A nanobody against a DUF86 domain-containing protein

The nanobody covered a largely helical surface and an adjoining loop on a DUF86 domain-containing protein from a Candidatus Lokiarchaeota archaeon. The structures and all effects on binding come from prediction and are presumably reasonable guesses, but nothing was measured.

Target: MNMNRREQYQTKLNFITDKMHNLPENPNETESSIENFFQTIQTSIEASIEVIAMLCKDFDFEEGDMYANLDQLRAINVFSPEFVKEMRQLNAMRYLIRQKFTSTDENLLAEQKIVTIKILDEFVGRIDETISERLSHIK

Starting nanobody: QVQLVESGGGLVQAGGSLRLSCAASGFDFDFFLMAWYRQAPGKEREWVAAIIKFFHEIKYADSVKGRFTISRDNAKNTVYLQMNSLKPEDTAVYYCYVLDDYDYWGQGTQVTVSA

The predicted pose of the binder on its target:
Amino acid sequence: MNMNRREQYQTKLNFITDKMHNLPENPNETESSIENFFQTIQTSIEASIEVIAMLCKDFDFEEGDMYANLDQLRAINVFSPEFVKEMRQLNAMRYLIRQKFTSTDENLLAEQKIVTIKILDEFVGRIDETISERLSHIK
Amino acid sequence: QVQLVESGGGLVQAGGSLRLSCAASGFDFDFFLMAWYRQAPGKEREWVAAIIKFFHEIKYADSVKGRFTISRDNAKNTVYLQMNSLKPEDTAVYYCYVLDDYDYWGQGTQVTVSA
């Protein structure tokens, strides 16, 4: 049985939420603990990019890159300008992780955990609200 | 539209010094990462020094610690690499790398260290 569109959204949103709840409290014990911490963040950001593309398609926009898609969603008030700025900054972390320029500092890791959870929890909530209020016709 | 121009490369004897510059042109950016990479013939490109603004950190590859210093001039959108006590092993093409929303690479500048 194929998943419907709402189930596809919910699967990806649950993935993001589960990953955020499973971020370790103290990742700075070994190099592999730090790598796992940032890999979890990276996969969560990638899932959010996929959700943004799905949403742009369901609003009948021409699909662009991640930043173009964010601008489209800002233009229709799905995201505020400030939230788009936060998403852009969080998304830049994919490049830092890819280039192995991650931090080992305990305080920076703790701060990054808090900021990432805050942004992605808000993301999940805004997508849920948008689907319910503005795309109630999708199945 | 962002362009990176490296300069300051050249031929120098072992034990000498060079200063590389990377000037960004285009619109002003608040970069998350400014780095120098290098690639020797037949080897993979490797990072050498980085200013990781996102984490307020500066990092160096073990092979250059104590000899190389990365710095920046925000008013000129320019990043520098001061290379002291140069060794023949430092011979490579040196590339500037910056990250904002997207990443950007320079075309490279050759550094050749003779014995």

Numbering is sequential along each chain, not an antibody scheme. At the start, the binder's CDR2 lay over target M93, L96, F101 and L108, CDR1 reached Q89 and A92, and CDR3 met Y67, R88 and Y95. Each variant was made from and compared with the template, the best design so far. All mutations are in the binder.

1. A50M+D100E scored below the template. Binder A50 in CDR2 had packed against target F101, while D100 in CDR3 had no steady partner. The variant had no reliable pose, so contacts cannot show which mutation was responsible.

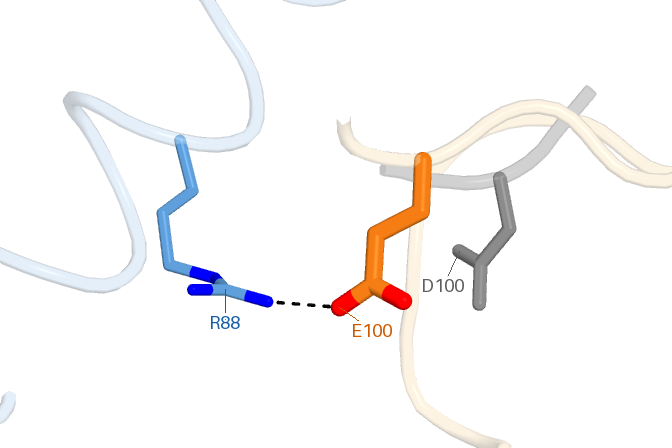
D100E near target R88, with the old side chain gray, the new one orange and target residues blue. Throughout, dashed lines are the polar contacts of just the one model drawn; the text follows the consensus of the predictions, so the two can differ.

2. A50I+F55L+Y97K left computed binding about level, and the template was kept. Binder I50 still met target F101, but the pose shifted. In CDR2, L55 touched Q112 in place of the phenylalanine's target partners F38, T102, S103 and L108, and K97 lost the tyrosine's faint touch on target Q99. Gains elsewhere, including packing on target A92, may have offset the losses.

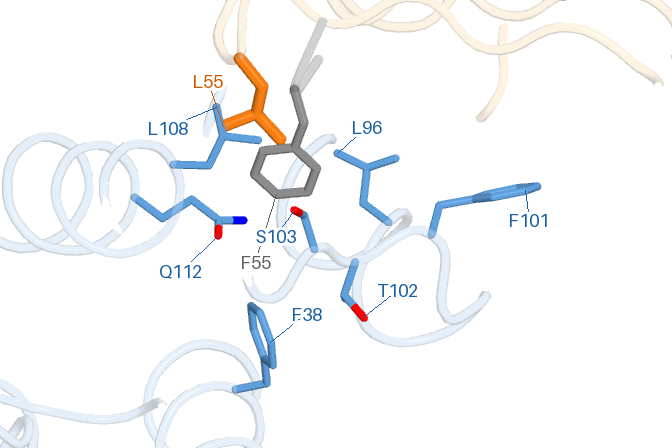
F55L with target F38, F101, T102, S103, L108 and Q112.

3. With F54L+Y97L, computed binding went down. Binder F54 in CDR2 had rested on target M93, L96 and Q112, whereas Y97 only grazed the target. A leucine may cover that greasy patch less well than a ring, though no dependable pose emerged to confirm it.

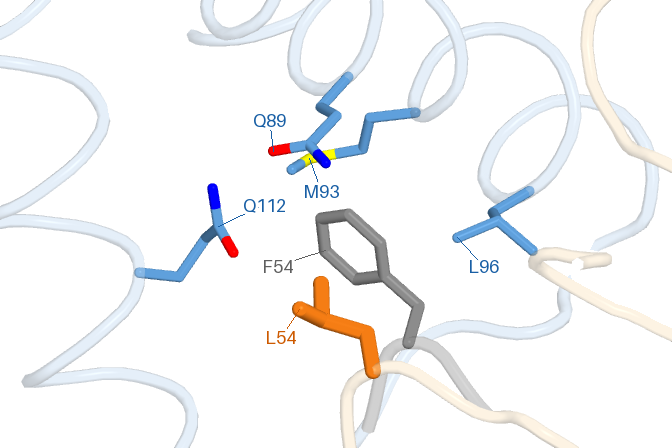
F54L, laid onto the template's pose, with target Q89, M93, L96 and Q112.

4. A50Y+I52F+K59N scored below the template. Binder A50 and I52 had both packed on target F101, and K59 had hydrogen bonded to the backbone of target T102. Two added rings could have crowded F101, and asparagine has less reach than lysine, but the model could not place this variant with confidence.

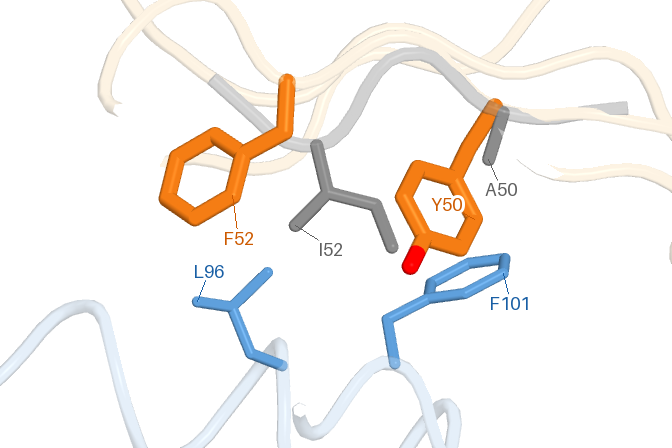
I52F and A50Y, laid onto the template's pose, with target L96 and F101.

5. Computed binding fell with F55L+E57M+D101I. Besides removing the ring at 55, this gave up binder E57's hydrogen bond to target S103 and binder D101's salt bridge with target R88, neither of which a hydrophobic side chain can supply. The pose was uncertain, leaving the cause open.

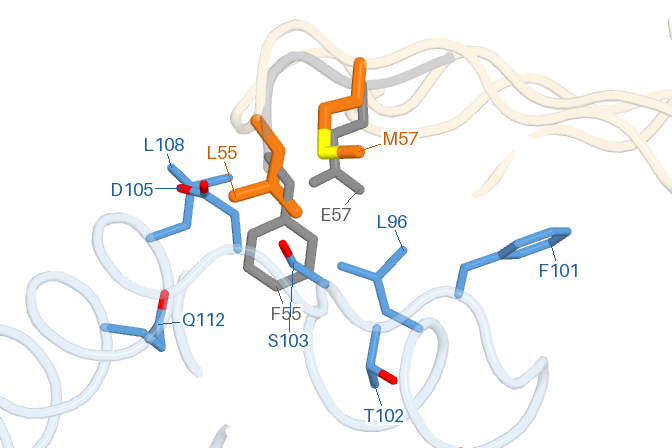
F55L and E57M, laid onto the template's pose, with target T102, S103, D105 and L108.

6. F29Y+L99I scored above the template and replaced it. In CDR1, F29 had no steady contact, but the tyrosine packed on target R88 and hydrogen bonded to it, a plausible benefit of the added hydroxyl. In CDR3, I99 kept the leucine's contacts with target Y95 and L96, and binder Y97 settled against target Q99. Either mutation could have contributed.

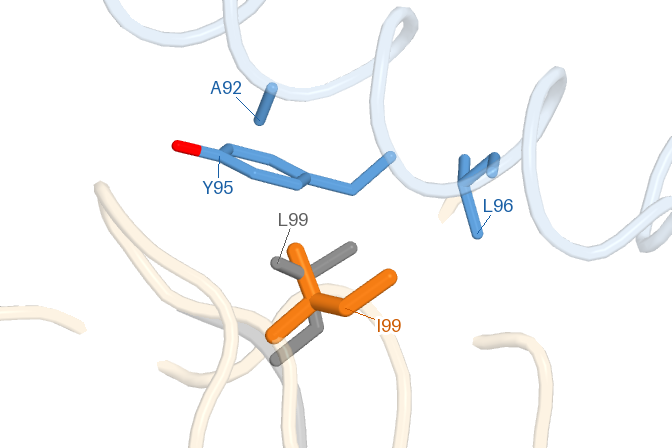
L99I with target A92, Y95 and L96.

7. L33W+D103S took computed binding down. Binder L33 in CDR1 had packed on target L96 and F101, and binder D103 in CDR3 on target Y95. Tryptophan may have been too large for the first site, although without a trustworthy pose that remains an inference.

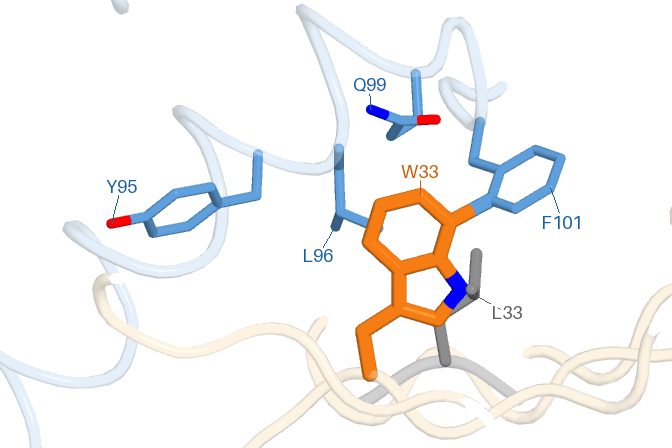
L33W with target Y95, L96, Q99 and F101.

8. Computed binding went up with K53L+D100S+Y102R+D103P, which became the template. Binder 53 had no steady contact before or after, S100 only brushed target Y67 and A92, and P103 retained the packing on target Y95. R102 actually lost the tyrosine's contacts with target D65 and Y67, though binder Y97 gained a hydrogen bond to target Q99. The contacts explain little here; proline may have steadied CDR3.

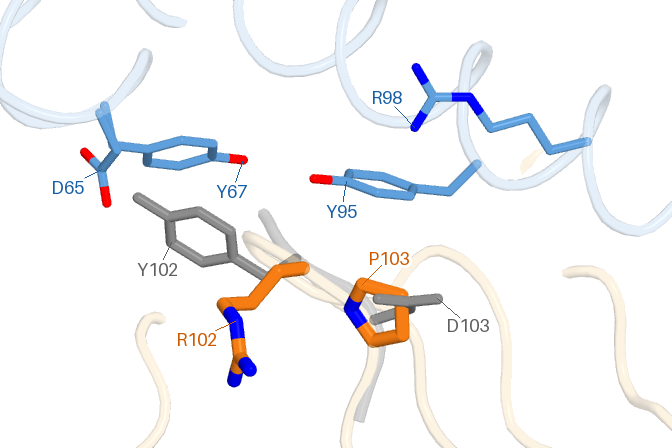
Y102R and D103P with target D65, Y67, Y95 and R98.

9. F32V+F55S+D101N scored far below the template. Binder V32 traded target Q89 for L96 while keeping A92, and N101 still packed on target Y67. The conspicuous loss was at 55, where serine scarcely reached target L108 and the ring's packing on F38, T102 and S103 disappeared. That lost coverage is the likeliest explanation.

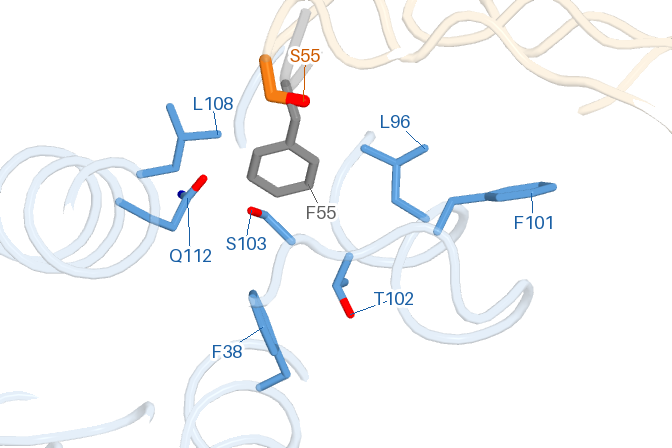
F55S with target F38, T102, S103 and L108.

10. E57R+I99V+P103F sent computed binding sharply down. Binder E57 had hydrogen bonded to target S103, and binder I99 and P103 had both packed on target Y95. The variant reversed a charge and resized both Y95 partners, but gave no credible pose from which to separate these effects.

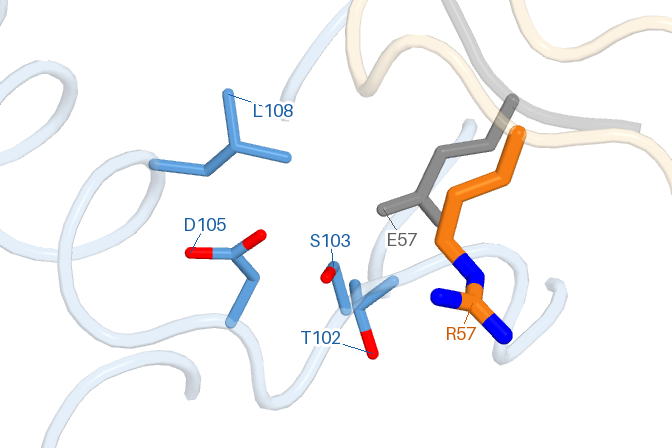
E57R with target T102, S103, D105 and L108.

11. F32L+E57S scored above the template and was carried forward. Binder L32 packed on target A92 and L96, a nonpolar pair that suits leucine, in place of Q89 and A92. Binder Y29 picked up target Q89, and H56 reached target L108. S57 had no steady contact, and the hydrogen bonds to target S103 and T102 both went, so neither appeared essential.

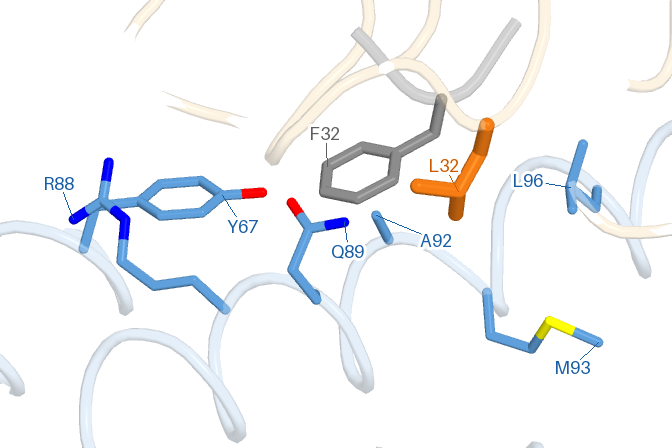
F32L with target Q89, A92, M93 and L96.

12. D28T+F31I+L33V, all in CDR1, raised computed binding greatly and became the template. Binder 28 and 31 had no steady contacts in either form, while V33 kept target L96 and released F101. The pose shifted: binder Y29 left target K85 and R88 for Y67, and framework Y37 packed on target Q99 and hydrogen bonded to its backbone. The shorter valine may have allowed this reseating, but it was not tested alone.

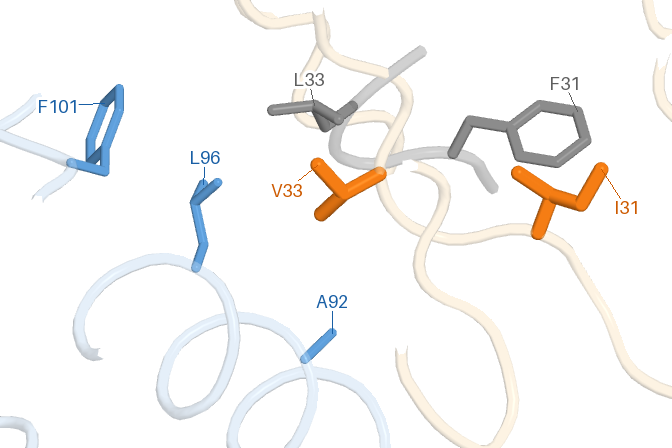
L33V and F31I with target A92, L96 and F101.

13. L32N+L53I+F55L scored far below the template. Binder F55 had by now come to lie on target L108, E111, Q112 and V115, and leucine only skimmed the first two. N32 put a polar amide against target A92, I53 had no steady partner, and binder Y37 lost target Q99. F55L had been tolerated in variant 2, so any cost probably depended on the pose or the accompanying mutations.

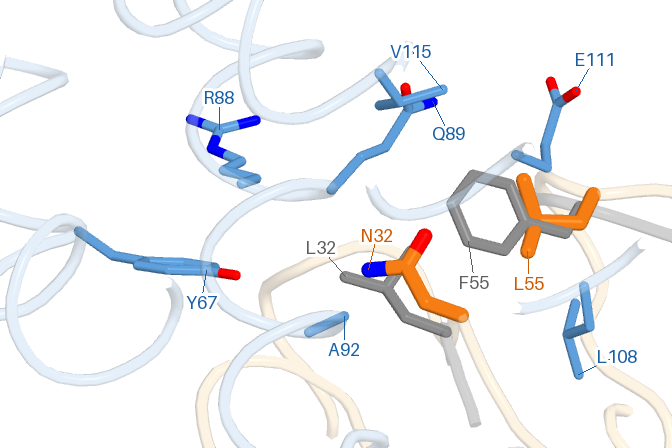
F55L and L32N with target A92, L108, E111 and V115.

14. Computed binding dropped steeply with A50Y+Y97M+I99V+P103A. Binder Y50 gained packing and a backbone hydrogen bond at target F101, and A103 still met target Y95. However, M97 lost the tyrosine's hydrogen bond to the target Y95 backbone and its packing on L96 and Q99. V99 kept Y95 but dropped A92 and L96. These CDR3 losses, with binder Y37 leaving target Q99, probably outweighed the gain.

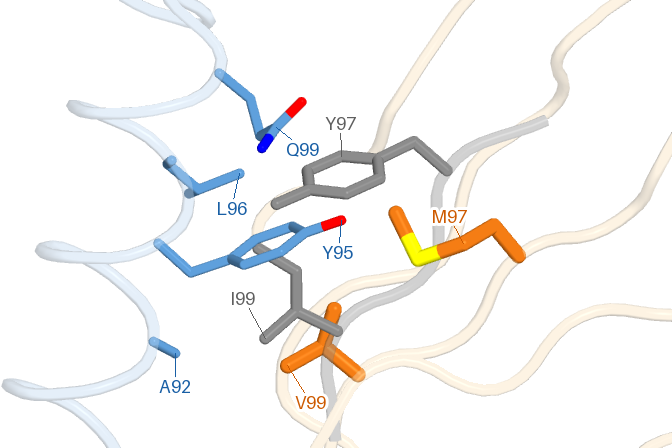
I99V and Y97M with target A92, Y95, L96 and Q99.

15. V33I+F54V+P103A scored well below the template, a large drop. Binder I33 and A103 kept target L96 and Y95, respectively, but V54 retained only Q89 and lost M93. Binder I52 also came away from target M93 and F101, and Y37 bonded to target Q99 itself rather than its backbone. Weaker CDR2 packing seems a reasonable explanation.

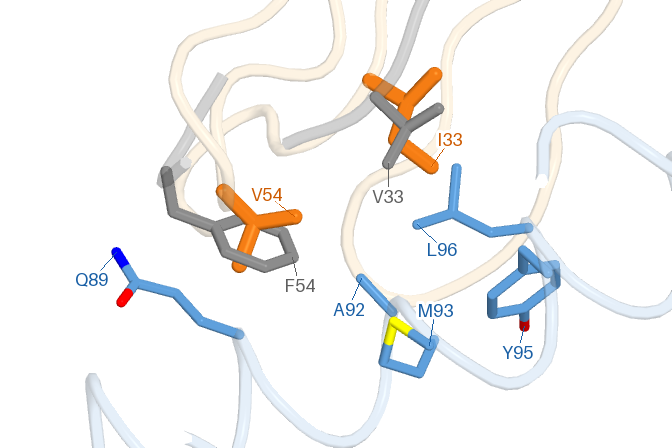
F54V and V33I with target Q89, M93 and L96.

The best design was variant 12, which accumulated the mutations of variants 6, 8, 11 and 12. It scored far above the start, with a confidently predicted interface.

Final nanobody: QVQLVESGGGLVQAGGSLRLSCAASGFTYDILVMAWYRQAPGKEREWVAAIILFFHSIKYADSVKGRFTISRDNAKNTVYLQMNSLKPEDTAVYYCYVISDRPYWGQGTQVTVSA

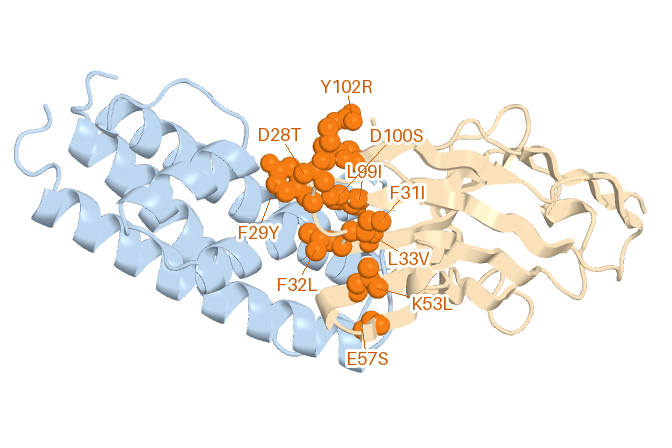
The final complex, target pale blue and binder pale orange, with side chains that differ from the start as orange spheres.

Overall, the predictions favored aliphatic side chains over target A92, M93, Y95 and L96, supplied by binder L32, V33, I52 and I99, with P103 against Y95. They favored aromatics around that core: binder F54 on target Q89 and M93, F55 on the L108 to V115 stretch, W47 on F101, and Y29 on Y67. At target Q99, binder Y37 and Y97 combined ring packing with hydrogen bonds to the nearby backbone, joined by packing from W105. Binder S100 and D101 also met target Y67, and binder K59 provided a positive charge for target D105.

The predictions argued against shrinking binder 54, 55 or 99, replacing Y97 or P103 in the final pose, making 32 polar, or adding large side chains at 33 and 50. Because mutations always came in groups, these preferences are inferences rather than isolated effects.